# Mutating a minibinder against a Sel1 repeat protein

The target is a Sel1 repeat family protein from Litoribrevibacter.

Target sequence: MRLFQFCADRGHVLASSVYGHILLFRGVSPWDKKQGVDYLSYAAEQGDAKAAYQMSELISEETFGLQGDEGRIFGYLLMAAKADHLLAQQKLLALVESGSVHRLADMNSTDKAFIKQLQSRHC

Starting binder: MSERETREERERRILRVMDKNSDELREIWDALFDARESKRGDEEAEARALRWHDETTRRIEAEV

Structure prediction before any mutation:
């Protein structure tokens, strides 16, 4: 029985993260990889830090048919950072320091405050 | 004539078993990611995390 798939199909966040990883790294078809990305993105959007960080990495590496998109990378890093993912926080700050001013200007006030708070912690 | 578990009752039970084990599963996956994203020489930590994942999955499957 595919316990993680069963729970993921019913919206379980951790199960979606776990099953998404299984599909991406054990799956053999383009369909398995598409499903894996879908499960991971769902988990990331529900606040799973590991899934969000993994999504940022997959997009950066352009693996599994994903196209590199700096906006999506930034968005997923922000999601992971808000869920206390330390490496995501470090990478997010590196992107901010590299002159990603457009992304800062496009963020809401809550996210801007969060990034300022991170900058003070990592000084 | 005791009622069999309905389909919805079984689904909720399985989800509760998954939730019950979520903290441990998070710990396992934290260990797996740390092993993979740290130095490349940490294949033993990855193997331990994978064995722990397999053992935990089998235990959860037996519970449901």
């Amino acid at each position: 029985m595919r316990l993680f798939q069963f729970c993921a199909d019913r919206g379980h966040v951790l199960a979606s993260s776990v099953y998404g990883h299984i599909l991406l790294f054990r799956g053999v078809s383009p369909w398995d990889k598409k499903q894996g990305v879908d499960y991971l993105s769902y988990a990331a959007e529900q606040g799973d830090a590991k899934a969000a960080y993994q999504m940022s990495e997959l997009i950066s590496e352009e693996t599994f048919g994903l196209q590199g998109d700096e906006g999506r990378i930034f968005g997923y890093l922000l999601m992971a950072a808000k869920a206390d993912h330390l490496l995501a926080q470090q990478k997010l700050l590196a992107l901010v320091e590299s002159g990603s001013v457009h992304r800062l200007a496009d963020m809401n006030s809550t996210d801007k405050a969060f990034i300022k708070q991170l900058q003070s912690r990592h000084c | 004539m005791s009622e069999r578990e309905t389909r919805e009752e079984r689904e909720r039970r399985i989800l509760r078993v998954m939730d019950k084990n979520s903290d441990e599963l998070r710990e396992i996956w934290d260990a797996l990611f740390d092993a993979r994203e740290s130095k490349r020489g940490d294949e033993e930590a990855e193997a331990r995390a994978l064995r722990w994942h397999d053992e935990t999955t089998r235990r959860i499957e037996a519970e449901v």

Every structure and binding outcome here is a prediction, with no experimental measurement behind it.

## Trial 1

The starting binder is the first reference, meaning the best design so far. E11L+M18L+F33K replaces its Glu11, which touches target Phe6 and pairs with Arg10; its Met18, nestled among target Leu3, Phe4, Cys7 and His12; and its Phe33, against target His21 and Lys50.

Bearing these mutations, the binder is predicted to bind far less strongly. No reliable pose emerges. Losing a salt bridge and placing lysine near target Lys50 are both plausible costs.

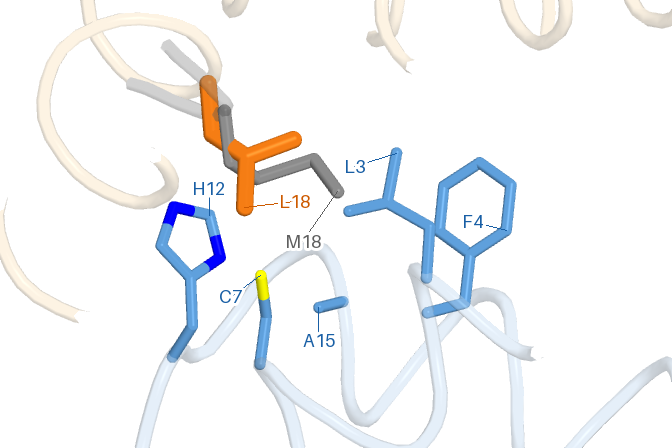
M18L overlaid on the earlier pose near target Leu3, Phe4, Cys7 and His12, with the old side chain gray, the new orange and the target blue. In every panel, a dashed line is a polar contact in that particular model; the text goes by what most predictions agree on, which may be fewer bonds.

## Trial 2

L15M+R26Y+T57S changes binder Leu15, which rests on target Cys7, Arg10 and His12; binder Arg26, which grazes target Leu14; and binder Thr57, which touches target Phe4.

The computed affinity trails the reference's by a wide margin. The binder's placement is uncertain, leaving no contacts to explain the drop.

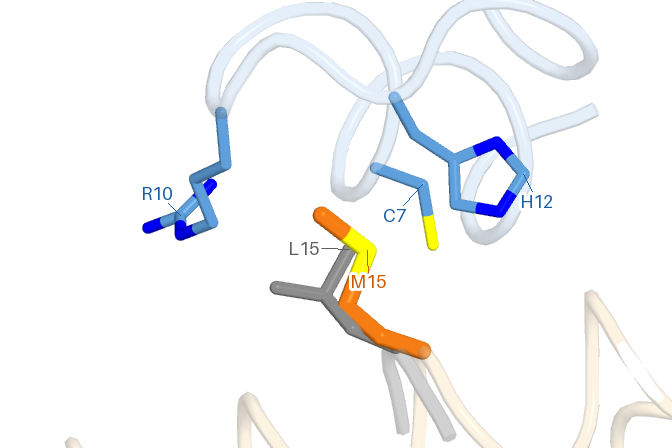
L15M beside target Cys7, Arg10 and His12.

## Trial 3

L15Q+E37W+T57V revisits binder Leu15 and Thr57, with the same neighbors, and replaces binder Glu37, which lies against target Tyr53.

The binder is now expected to bind much less readily, and its pose is unresolved. Polar glutamine may suit leucine's niche poorly, though the other mutations could equally be responsible.

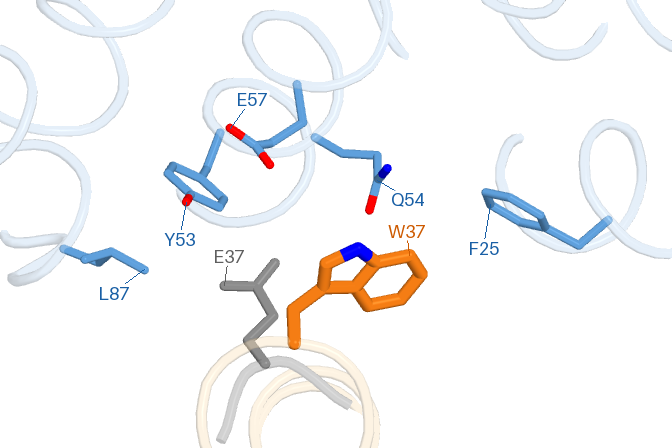
E37W overlaid on the earlier pose near target Tyr53, Gln54 and Glu57.

## Trial 4

M18K+E37M alters binder Met18, in the target pocket around Leu3 and Phe4, and binder Glu37, beside target Tyr53.

For this binder, the pair greatly hinders predicted binding. There is no dependable pose, but burying lysine's charge in a largely nonpolar pocket would probably be costly.

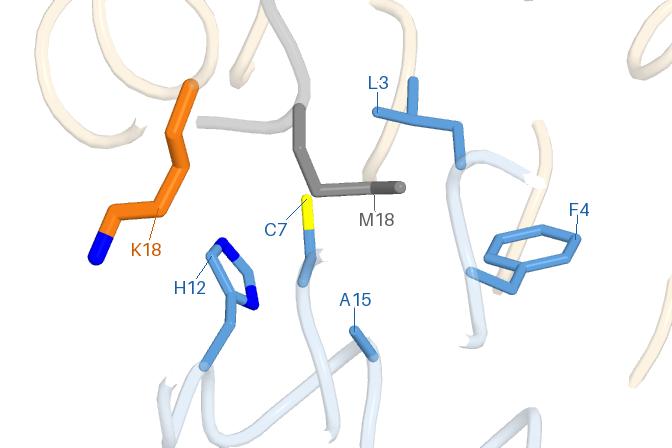
M18K among target Leu3, Phe4, Cys7 and His12.

## Trial 5

E11A+E37K removes two binder acids: Glu11, the partner of target Arg10, and Glu37, the neighbor of target Tyr53.

What this does to modelled binding is weaken it. Binder Ala11 keeps only target Phe6, while binder Lys37 trades target Tyr53 for a salt bridge to Glu57. Binder Phe33 and His53 also lose target Lys50 and Phe4, respectively. The new charge pair apparently cannot repay these losses.

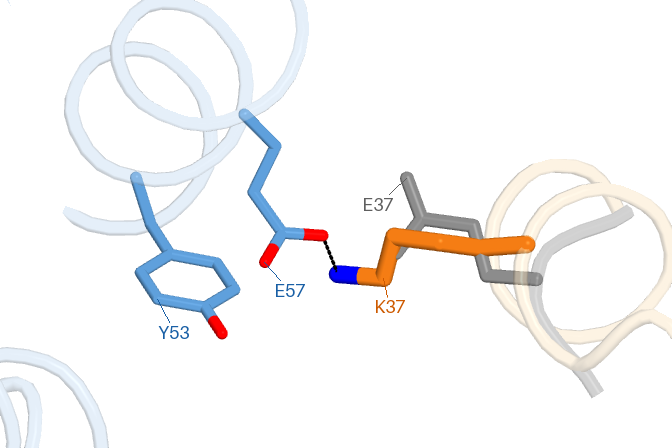
E37K near target Tyr53 and Glu57, with the old binder overlaid on the new pose.

## Trial 6

D30E+F33Y+E37D makes conservative changes to binder Asp30, salt-bridged to target Lys50; binder Phe33, on target His21 and Lys50; and binder Glu37, on target Tyr53.

With these substitutions, the binder is predicted to bind less strongly. No trustworthy pose is found. The charges are unchanged, so side-chain length or the added hydroxyl may matter.

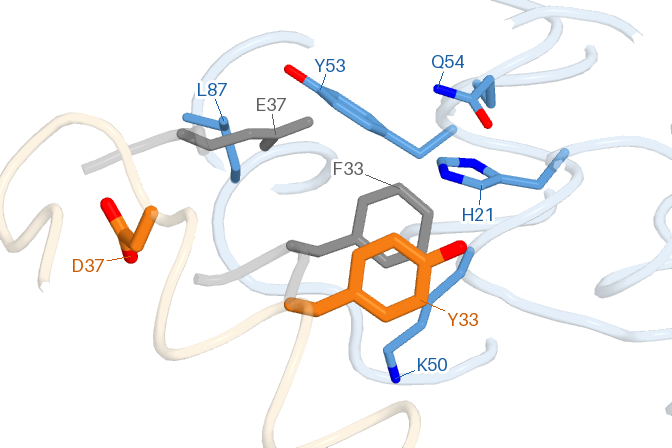
F33Y+E37D near target His21, Lys50 and Tyr53.

## Trial 7

D19N+H53Y changes binder Asp19, hydrogen-bonded to target His12, and binder His53, which touches target Phe4.

The predicted affinity far exceeds that of the reference, and this variant takes its place. Binder Asn19 keeps the hydrogen bond, while binder Tyr53 spans target Phe4, Val18 and Ile22. Binder Trp29 gains target Leu14 and Leu40, although binder Met18, Phe33 and Thr57 each give up some contact. The larger ring plausibly covers a hydrophobic patch better, but its contribution cannot be separated from that of D19N.

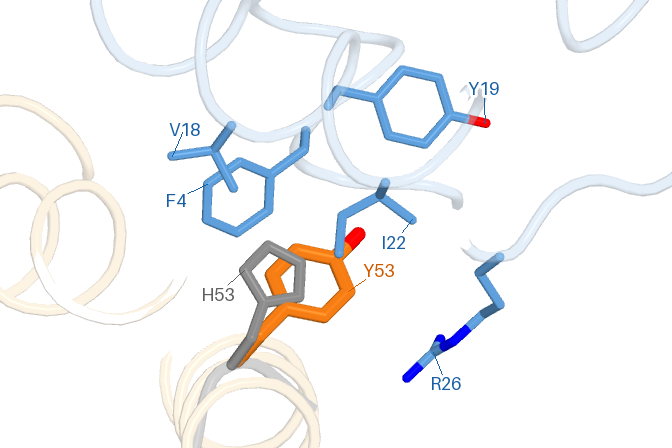
H53Y near target Phe4, Val18 and Ile22, with the old binder overlaid on the new pose.

## Trial 8

S22V+R40L+D54S replaces binder Ser22, which brushes target Leu14; binder Arg40, a loop residue with no lasting target contact; and binder Asp54, salt-bridged to target Arg26.

The binder now engages far less readily in the prediction, without a credible pose. Removing the salt bridge or crowding position 22 might contribute.

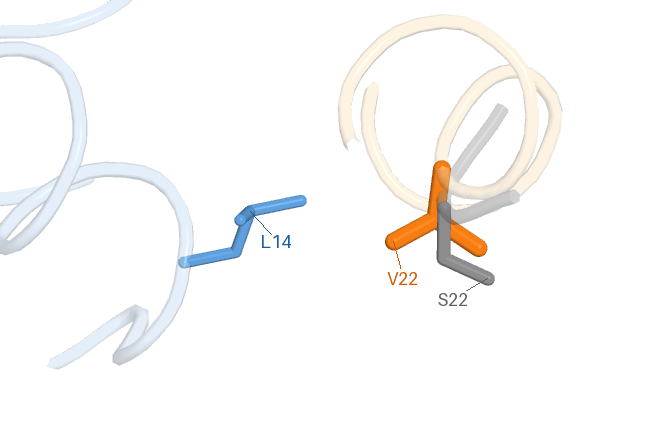
S22V beside target Leu14.

## Trial 9

S22A+F33H+Y53A changes binder Ser22, at the edge of target Leu14; binder Phe33, now on target Lys50 and Tyr53; and binder Tyr53, across target Phe4, Val18 and Ile22.

This combination severely hinders computed binding. Binder Ala22 still just skims target Leu14, and binder His33 keeps its neighbors while adding a hydrogen bond to target His85. Binder Ala53, however, reaches only target Phe4, and binder Leu32 loses target Ile22. Uncovering that patch may outweigh the new polar contact.

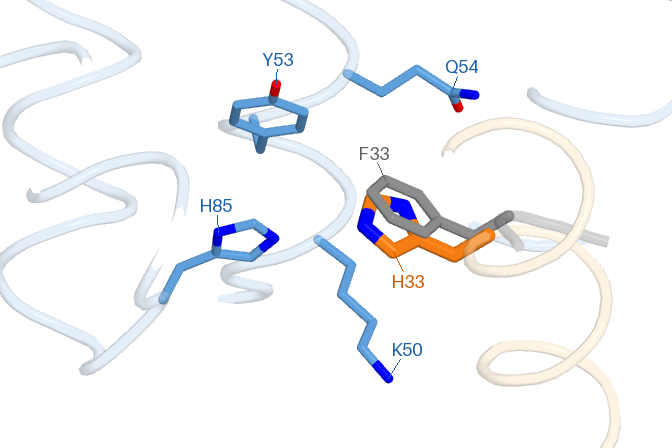
F33H near target Lys50, Tyr53 and His85.

## Trial 10

I14M+R26M replaces binder Ile14, against target Met1 and Phe6, and binder Arg26, in glancing contact with target Leu14.

The predicted effect is to weaken binding greatly. Binder Met14 exchanges target Met1 for Leu3, while binder Met26 remains peripheral. Binder Met18 gains neighbors, but binder Leu15 loses target Cys7 and His12, and binder Glu11 no longer packs against target Arg10. This stretch of helix seems to settle less favorably.

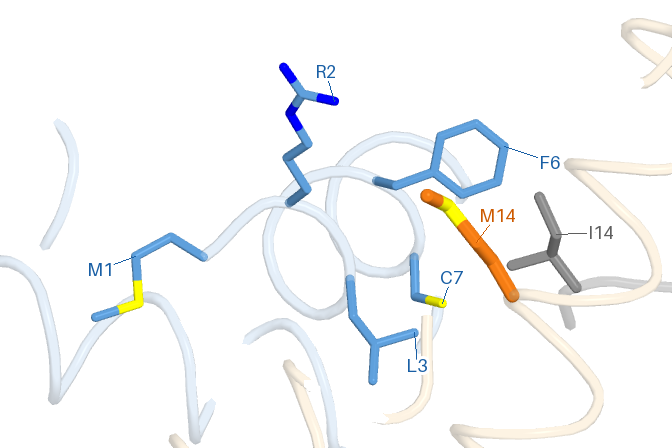
I14M near target Met1, Leu3 and Phe6.

## Trial 11

F33H+Y53L replaces two binder aromatics: Phe33, on target Lys50 and Tyr53, and Tyr53, on target Phe4, Val18 and Ile22.

Carrying both, the binder is expected to bind much less strongly. Binder His33 retains only target Lys50. Binder Leu53 keeps tyrosine's partners, but binder Leu32 loses target Ile22. Smaller side chains may fill these sites less completely.

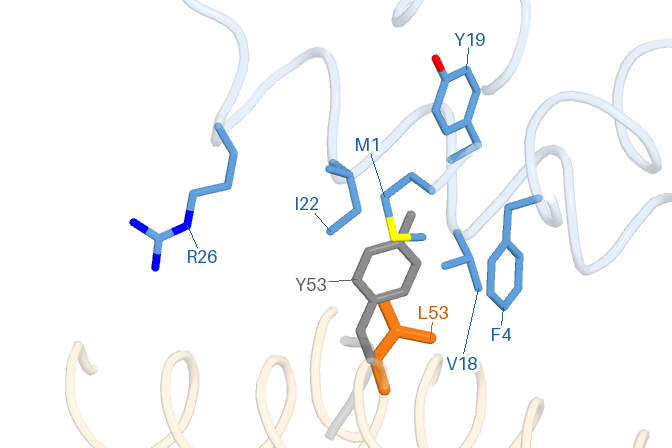
Y53L against target Phe4, Val18 and Ile22.

## Trial 12

R36Y+L50N+Y53L changes binder Arg36, on target His21 and Phe25; binder Leu50, just reaching target Ile22 and Arg26; and binder Tyr53, on the target's Phe4 patch.

The modelled affinity falls short of the reference's. Binder Tyr36 and Leu53 preserve their predecessors' contacts, and binder Asn50 hydrogen-bonds to target Arg26. Binder Leu32 again loses target Ile22, as with alanine at 53, suggesting that tyrosine supports the surrounding packing.

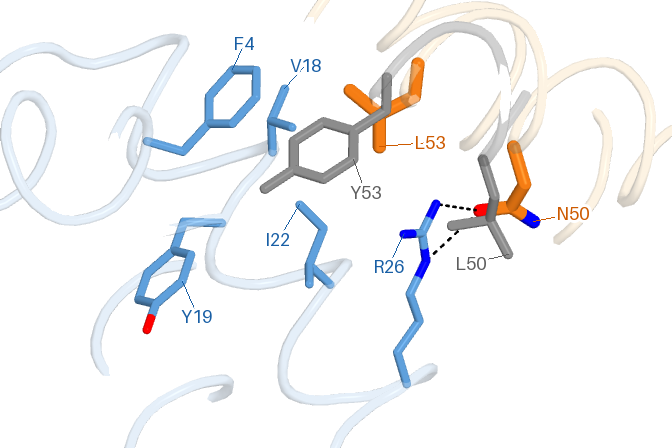
Y53L+L50N near target Phe4, Val18, Ile22 and Arg26.

## Trial 13

S22K+R36M alters binder Ser22, close to target Leu14, and binder Arg36, against target His21 and Phe25.

The binder is now predicted to bind far less readily. No convincing pose is available to show which mutation is responsible.

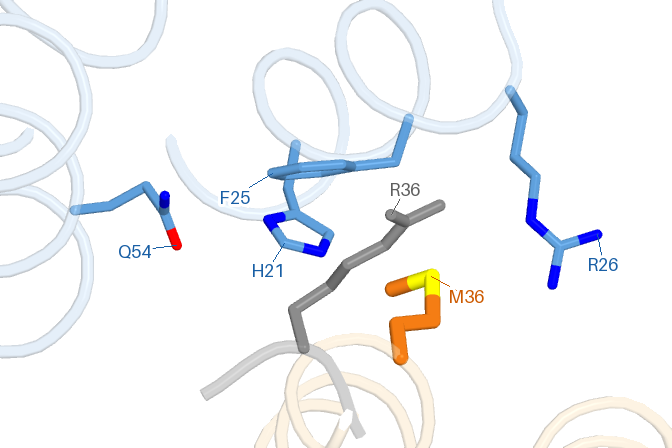
R36M near target His21 and Phe25.

## Trial 14

F33D+R40H replaces binder Phe33, which covers target Lys50 and Tyr53, and binder Arg40, which has no steady partner.

These mutations sharply hinder predicted binding, and the pose is undetermined. Aspartate could in principle pair with target Lys50, but it lacks the broad nonpolar face this site seems to prefer.

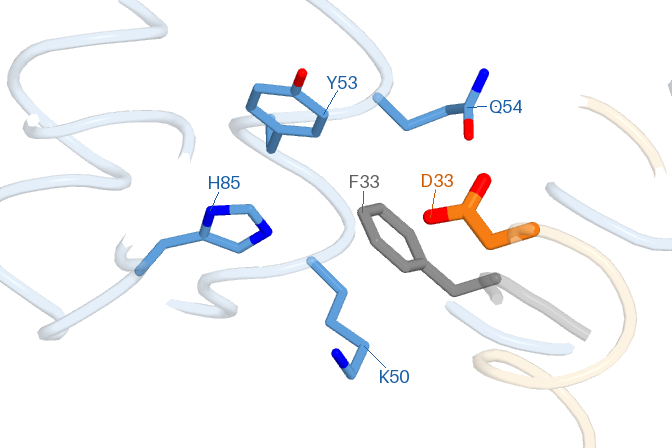
F33D near target Lys50, Tyr53 and His85.

## Trial 15

R36H+R40G+T56V changes binder Arg36, on target His21 and Phe25, along with binder Arg40 and Thr56, neither in sustained contact with the target.

Their computed effect is to strengthen binding, making this the new reference. Binder His36 keeps arginine's partners, while binder Gly40 and Val56 stay off the interface. Binder Leu50 settles against target Ile22 and Arg26, and binder Met18 regains target His12, although binder Asp54 loses its salt bridge. The mutated residues' contacts do not explain the gain, which may come indirectly from the binder's shape.

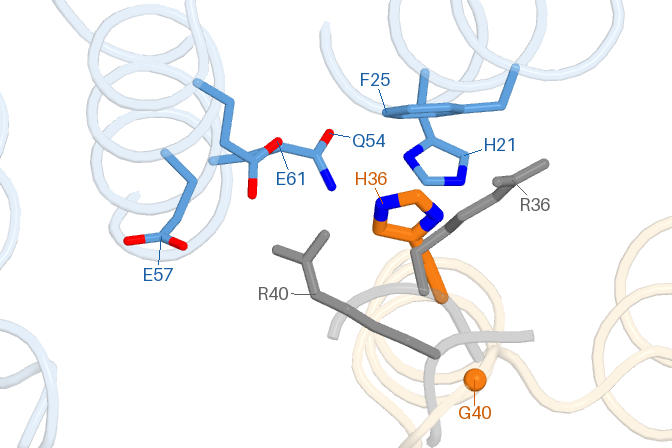
R36H+R40G near target His21, Phe25 and Gln54.

## Trial 16

L50I+Y53F reshapes binder Leu50, on target Ile22 and Arg26, and removes the hydroxyl of binder Tyr53, on target Phe4, Val18 and Ile22.

Bearing this pair, the binder is predicted to bind far less strongly. Binder Phe53 keeps tyrosine's neighbors, but binder Ile50 loses target Ile22 and binder Leu15 loses target His12. These modest changes hardly account for so large a drop.

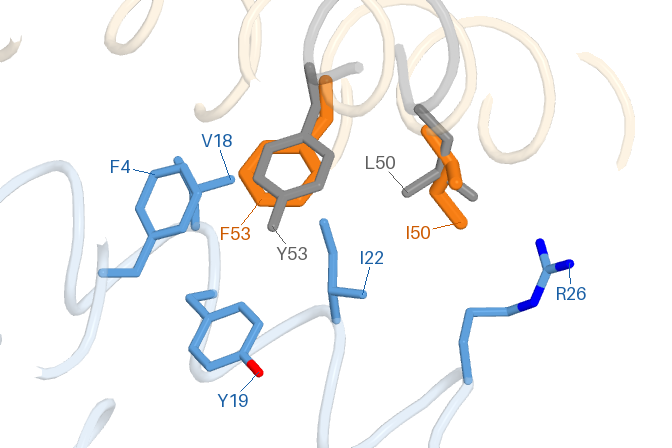
Y53F+L50I near target Phe4, Val18, Ile22 and Arg26.

## What the target wants

The best design, from trial 15, carries D19N+R36H+R40G+H53Y+T56V. It has a confidently modelled interface and is predicted to bind far better than the start.

Final binder: MSERETREERERRILRVMNKNSDELREIWDALFDAHESKGGDEEAEARALRWYDEVTRRIEAEV

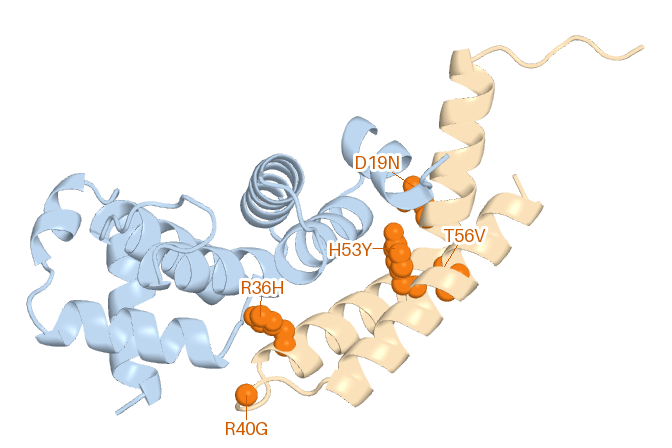
The final complex, with the target pale blue, the binder pale orange and side chains that differ from the start as orange spheres.

The predictions favor broad nonpolar coverage. Binder Ile14, Leu15, Met18 and Leu25 cover the target's N-terminal region from Leu3 to Leu14. Binder Trp29 lies among target Leu14, Val18, His21 and Leu40, and binder Phe33 meets target Lys50 and Tyr53. Tyrosine at binder position 53 spans target Phe4, Val18 and Ile22, supported by binder Leu32 and Leu50.

Polar partners complete the modelled fit: binder acids at 11 and 30 for target Arg10 and Lys50, binder Arg26 for target Asp48, binder Asn19 for target His12, and binder His36 against target His21 and Phe25.

The predictions argue against charges at binder positions 18 and 33, replacing binder Phe33 or Tyr53 even conservatively, and giving up packing for a new polar bond. Because every trial combines mutations, these preferences remain inferences at any single position.